Biochemist: The target is a bacterial methyl-accepting chemotaxis protein of the hemerythrin family.

Target sequence: MEKLDKIEWDEKLSVDIPEIDELQKKMFALLNVLIDLKLKNKDAKECSNMVAEINEYSRYFFSKEEEYLRKAGYPEIDTHAKEHRKFIKNTISLRRQVTEDKDNLNYEVIRQMRNWLVDHIITSDLMYVPFLRTTAYLKDLKK

Starting binder: MSKREKLRKKLKEELSPEIYEIFIKANPGVAAEHYEDIKVNAAIDEGNLDFFIKAMKKFLKEQIAKQ

Structural biologist: Every structure and binding outcome here is computed rather than measured.

Biochemist: What does I22V/L49M do to the binder?

Structural biologist: It is predicted to bind better and becomes the template, the design that receives further edits. In helix 2, I22 rests against the target's Y137 and L138, while the smaller valine touches only Y137. Position 49 in helix 4 has no lasting target contact either way. Binder N27 gains a hydrogen bond to the target's P130 backbone, but neither edit can take sole credit.

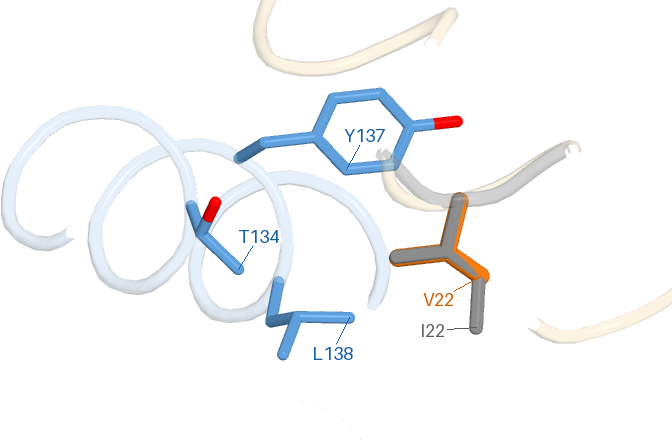
I22V is shown beside target T134, Y137 and L138, with the old side chain gray, the new one orange and target residues blue. Only one of the repeated predictions is pictured each time, with dashes for its possible hydrogen bonds; some don't hold up in repeat predictions, and the text doesn't count them.

Biochemist: What about F59H?

Structural biologist: Predicted binding improves, and the template takes on H59. In helix 4, phenylalanine lies against target G73, P75, F131 and T134. Histidine keeps those contacts and adds hydrogen bonds to target T135 and the backbones of G73 and F131. This pocket seems to suit a ring that can also satisfy polar groups.

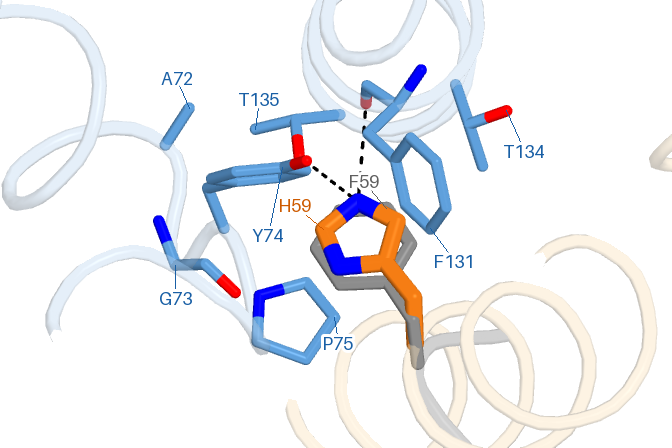
F59H is shown among target G73, P75, F131, T134 and T135.

Biochemist: And V22L/H59F?

Structural biologist: That mutant is predicted to bind worse, so the template stands. Its V22 now reaches both target Y137 and L138, whereas leucine touches only L138. Phenylalanine gives up histidine's hydrogen bonds, a likely cost, although both edits may contribute.

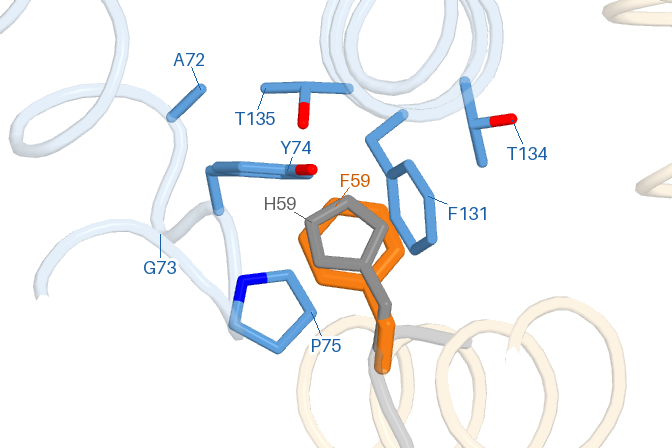
H59F appears with target G73, P75, F131, T134 and T135.

Biochemist: How does L7I/H59F fare?

Structural biologist: It is predicted to bind far worse. Position 7 in helix 1 makes no consistent target contact with either side chain, while F59 again forfeits the pocket's hydrogen bonds. That points toward the loss of histidine, though an effect of L7I on the fold cannot be excluded.

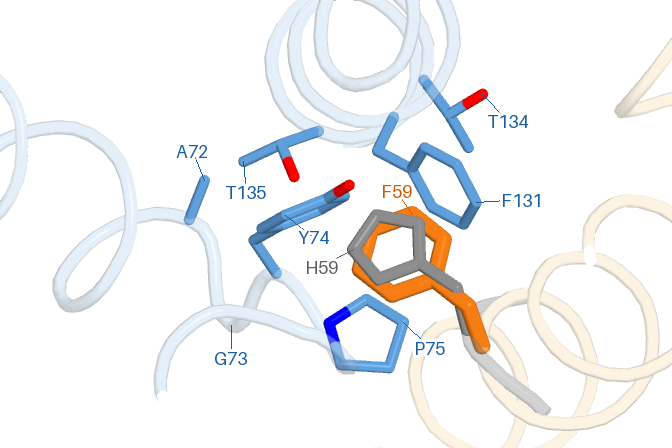
Target G73, P75, F131, T134 and T135 surround H59F.

Biochemist: What happens with I19Q/A32D?

Structural biologist: The mutant is predicted to bind better, and both edits enter the template. Neither position 19 in helix 2 nor loop position 32 holds onto the target, before or after, and binder N27 loses its hydrogen bond to the target's P130 backbone. The contacts don't explain this gain.

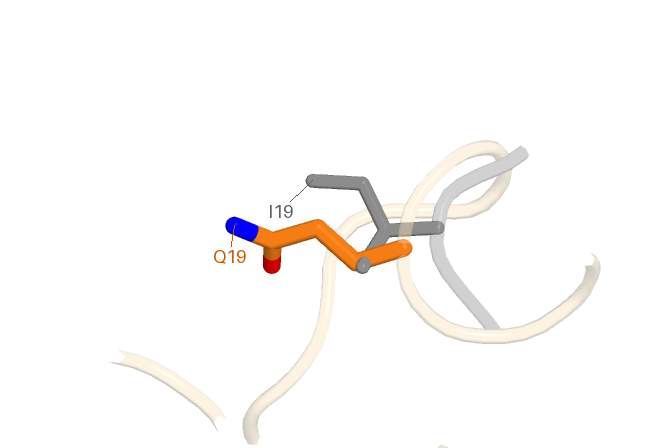
I19Q is shown with no target residue near enough to draw.

Biochemist: What does A26V do?

Structural biologist: It makes predicted binding worse. This helix 2 alanine sits against target T134 and Y137, and valine also reaches R133. Next door, binder N27 switches its hydrogen bond from target T134 to R133. The branched side chain may crowd a close fit, so alanine stays.

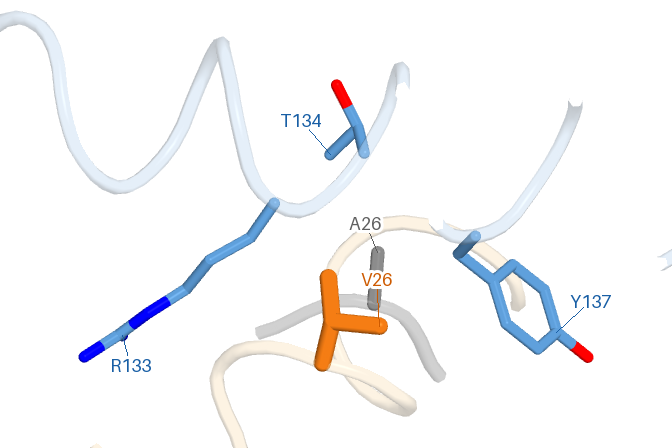
A26V faces target R133, T134 and Y137.

Biochemist: And F52N?

Structural biologist: Binding is expected to be worse. From helix 4, F52 covers a hydrophobic patch formed by target M127, P130 and F131. Asparagine keeps no stable contact there, probably because it is too short and polar.

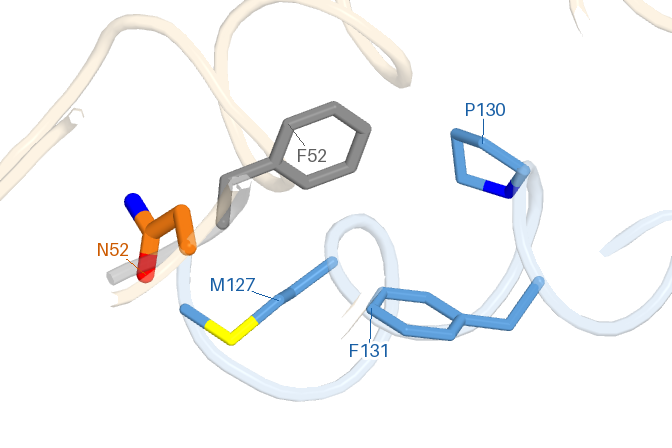
F52N is drawn with target M127, P130 and F131.

Biochemist: How about F52M?

Structural biologist: This too is predicted to bind worse than the template. Methionine retains target M127 and F131 but misses P130, and binder N27 loses its bond to target T134. Hydrophobicity alone seems insufficient: a flat aromatic ring may cover the proline better than a flexible chain does.

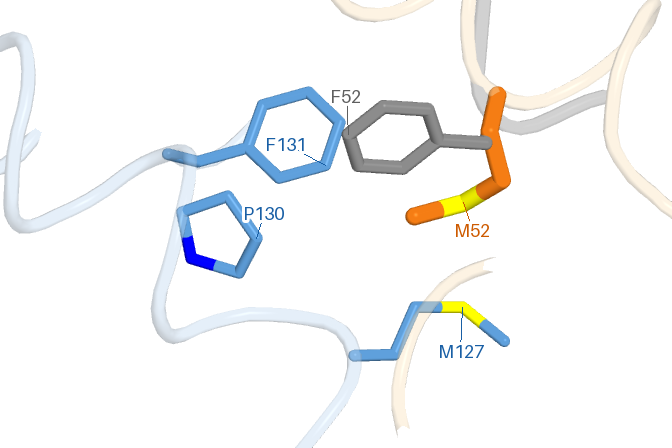
Target M127, P130 and F131 are shown around F52M.

Biochemist: What comes of A26W?

Structural biologist: Predicted binding is far worse. Tryptophan touches target R133 and Y137 but loses alanine's contact with T134. Binder N27 also loses its T134 hydrogen bond, and binder V22 leaves target L138. The large ring plausibly wedges helix 2 out of position.

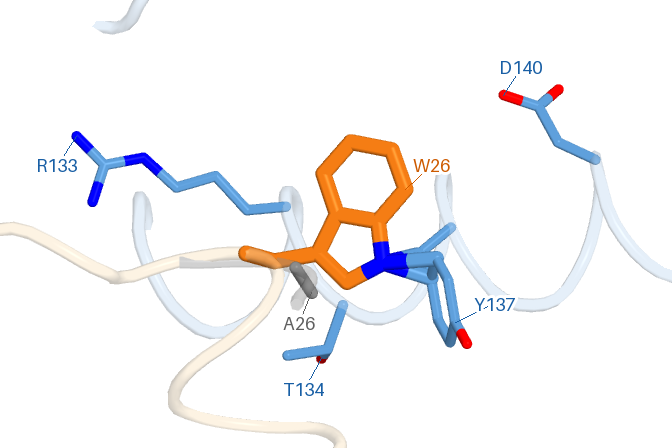
A26W appears beside target R133, T134, Y137 and D140.

Biochemist: And H59Y/Q63W?

Structural biologist: The pair is predicted to bind worse. Tyrosine occupies the pocket and hydrogen-bonds to target T135, but lacks histidine's bonds to the G73 and F131 backbones. Farther along helix 4, Q63W trades target T135 for L138. Histidine's geometry may matter more than polarity alone, though the edits aren't separated.

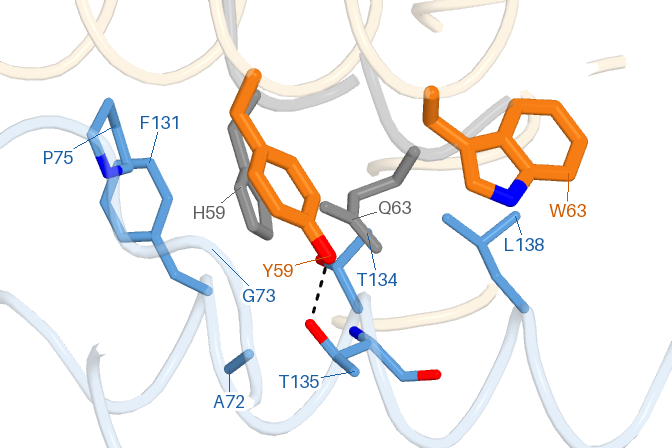
H59Y/Q63W is shown with target G73, P75, F131, T134, T135 and L138.

Biochemist: What is the result for R8L/N48D?

Structural biologist: Worse binding is predicted. Position 8 in helix 1 has no persistent target contact in either form. The binder's loop residue N48 touches target M127, and aspartate doesn't. A charge may be unwelcome beside methionine, but R8L could also act indirectly.

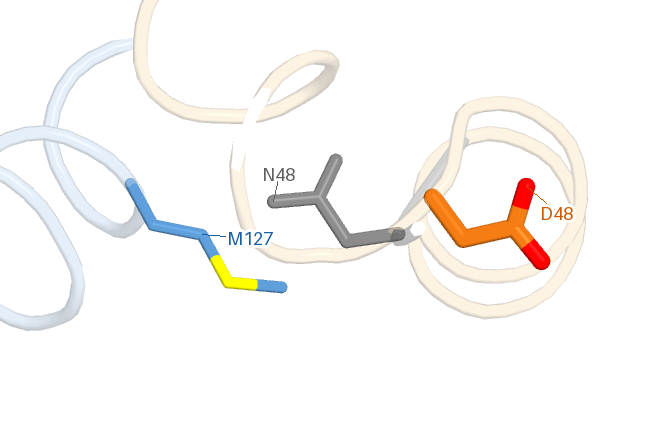
N48D is drawn with target M127.

Biochemist: How does N27W compare?

Structural biologist: It is predicted to bind worse. This loop asparagine contacts target P130 and R133 and hydrogen-bonds to T134, whereas tryptophan keeps only P130. The salt bridge from binder K39 to target D16 also disappears. A compact amide seems a better match for the threonine hydroxyl.

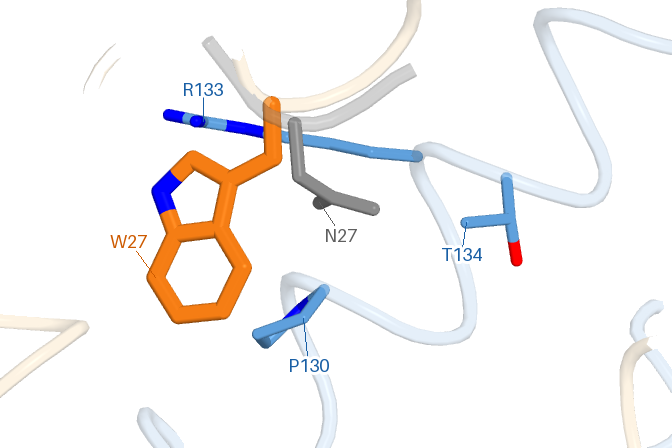
N27W is shown near target P130, R133 and T134.

Biochemist: What about L60K?

Structural biologist: That mutant is predicted to bind far worse. L60 in helix 4 leans on target T134, but the lysine mutant cannot be placed reliably, so its contacts are unknown. Putting a charge into a nonpolar spot might disrupt the interface or the binder's own fold.

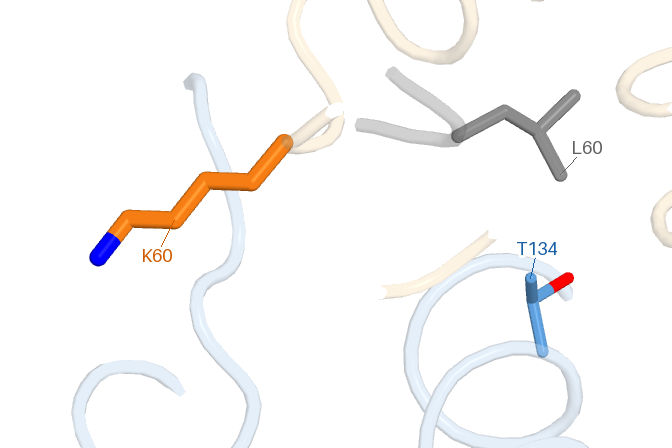
L60K is overlaid on the template's pose beside target T134.

Biochemist: And A43Y/A55D?

Structural biologist: The prediction is for worse binding. In helix 3, A43Y exchanges target L126 for M127 and P130. In helix 4, A55D keeps target F131 and adds P75 and E76, bringing negative charges together. Binder K39 also approaches the like-charged target R133. Repulsion is plausible, but neither edit can be singled out.

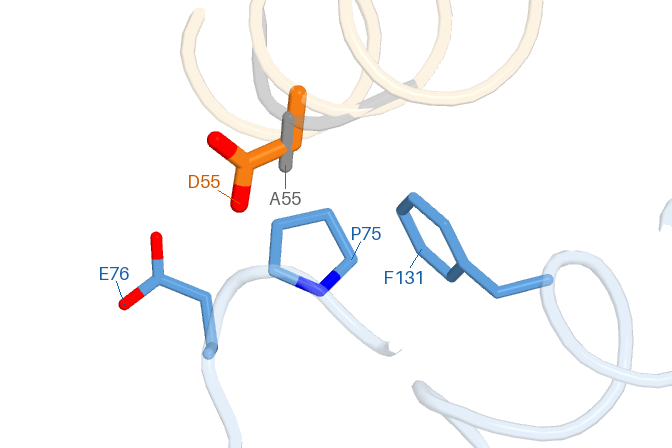
A55D appears with target P75, E76 and F131.

Biochemist: What does V22F/F51H give?

Structural biologist: Predicted binding is about the same, so the template is kept. F22 adds target L141 to valine's Y137 and L138 contacts. In helix 4, H51 hydrogen-bonds to target E76, which phenylalanine simply rests against. Meanwhile, binder K39 loses its salt bridge to target D16, so gains and losses may cancel.

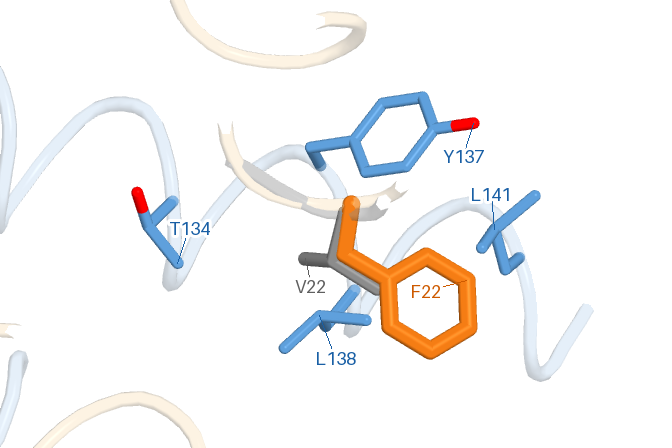
V22F is shown beside target T134, Y137, L138 and L141.

Biochemist: How about A26F/Q67T?

Structural biologist: It is expected to bind far worse. F26 trades target T134 for R133, and the hydrogen bond between binder N27 and T134 is lost. At the binder's tail, T67 keeps target L138 but drops K142. The resemblance to A26W suggests crowding at position 26, though Q67T may add to the cost.

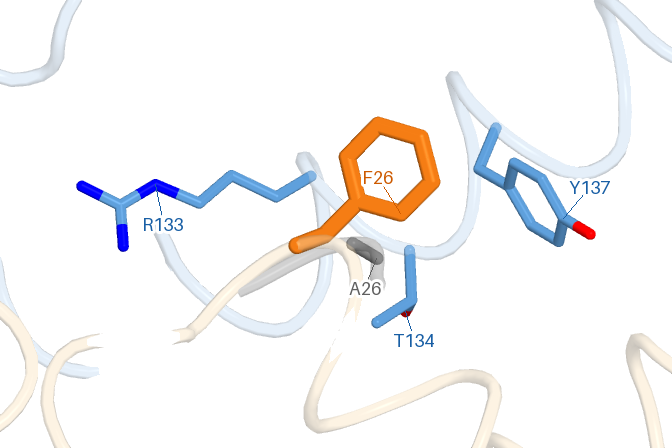
A26F faces target R133, T134 and Y137.

Biochemist: And V22Q/Q67W?

Structural biologist: Modelled binding gets worse. Position 22 still touches target Y137 and L138, and position 67 still touches L138 and K142, so these contacts offer little explanation. Polar glutamine may suit that hydrophobic surface less well than valine, but its effect isn't isolated.

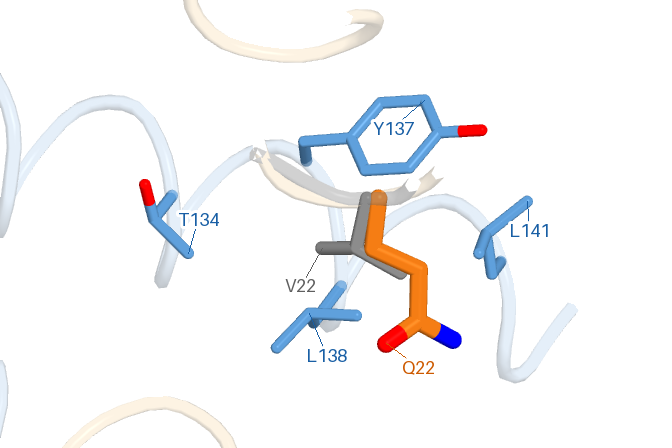
V22Q is drawn with target T134, Y137, L138 and L141.

Biochemist: What happens with A55L?

Structural biologist: Predicted binding is essentially unchanged, and the template keeps alanine. Leucine retains target F131 and extends to P75 and E76, while binder N48 loses target M127. There appears to be room for a larger uncharged side chain, without a clear reward for filling it.

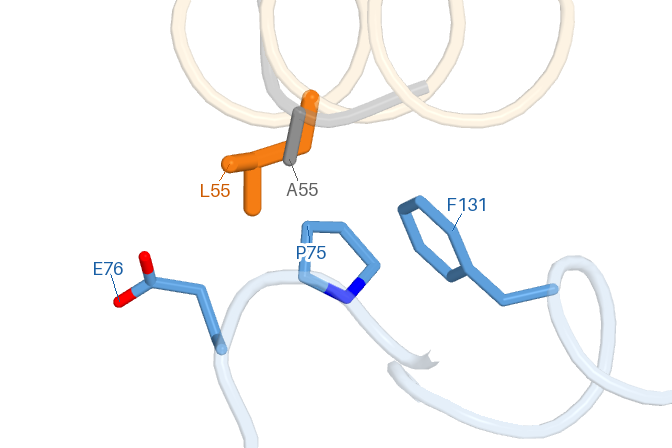
Target P75, E76 and F131 are shown around A55L.

Biochemist: How does N27Y/N48V fare?

Structural biologist: It is predicted to bind worse. Tyrosine preserves asparagine's contacts with target P130 and R133 but not the T134 hydrogen bond, and V48 only grazes target M127. Binder V40 also loses target V129 and P130. As with N27W, a ring seems a poor substitute for the amide, though either edit could be responsible.

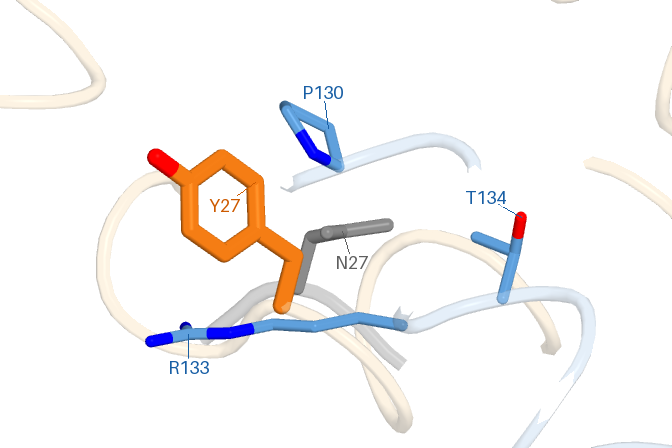
N27Y appears beside target P130, R133 and T134.

Biochemist: Which design is best overall?

Structural biologist: The template carrying I19Q/I22V/A32D/L49M/F59H. It is predicted to bind far better than the starting binder, and its interface is modelled with confidence.

Final sequence: MSKREKLRKKLKEELSPEQYEVFIKANPGVADEHYEDIKVNAAIDEGNMDFFIKAMKKHLKEQIAKQ

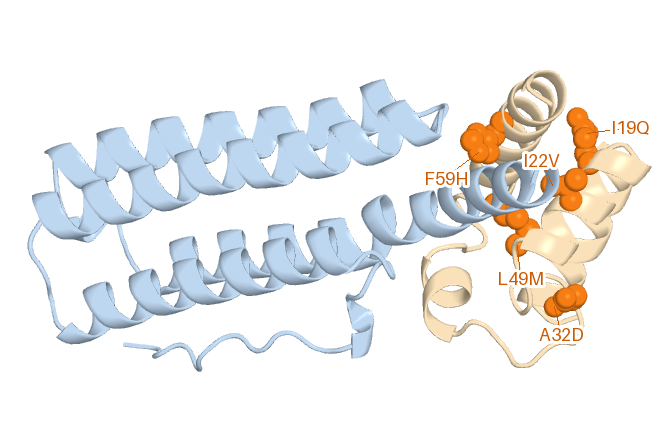
The whole final complex shows the target in pale blue and the binder in pale orange, with side chains that differ from the start as orange spheres.

Biochemist: So what does this target want from a binder?

Structural biologist: The predictions favor nonpolar cover along the target's helical surface from L126 to L138, combined with well-placed hydrogen bonds. On the binder, that means phenylalanine at 52 over target M127, P130 and F131, supported by binder V40, M56 and L60. Histidine at 59 has the clearest support, reaching target T135 and the G73 and F131 backbones. Binder position 26 does best as a small alanine, beside an asparagine at 27 that bonds to target T134, and valine at 22 serves against target Y137 and L138. Binder D37 and K39 pair with target R133 and D16, respectively, although no edit tests them directly.

The predictions disfavor added bulk at binder positions 26 and 27, loss of the ring at 52 and lysine at 60. Less certainly, because those edits come paired with others, they also argue against phenylalanine or tyrosine at 59 and a negative charge near target E76. Touching more of the target is not enough by itself: the favored side chains fit the available space and preserve their neighbors' hydrogen bonds.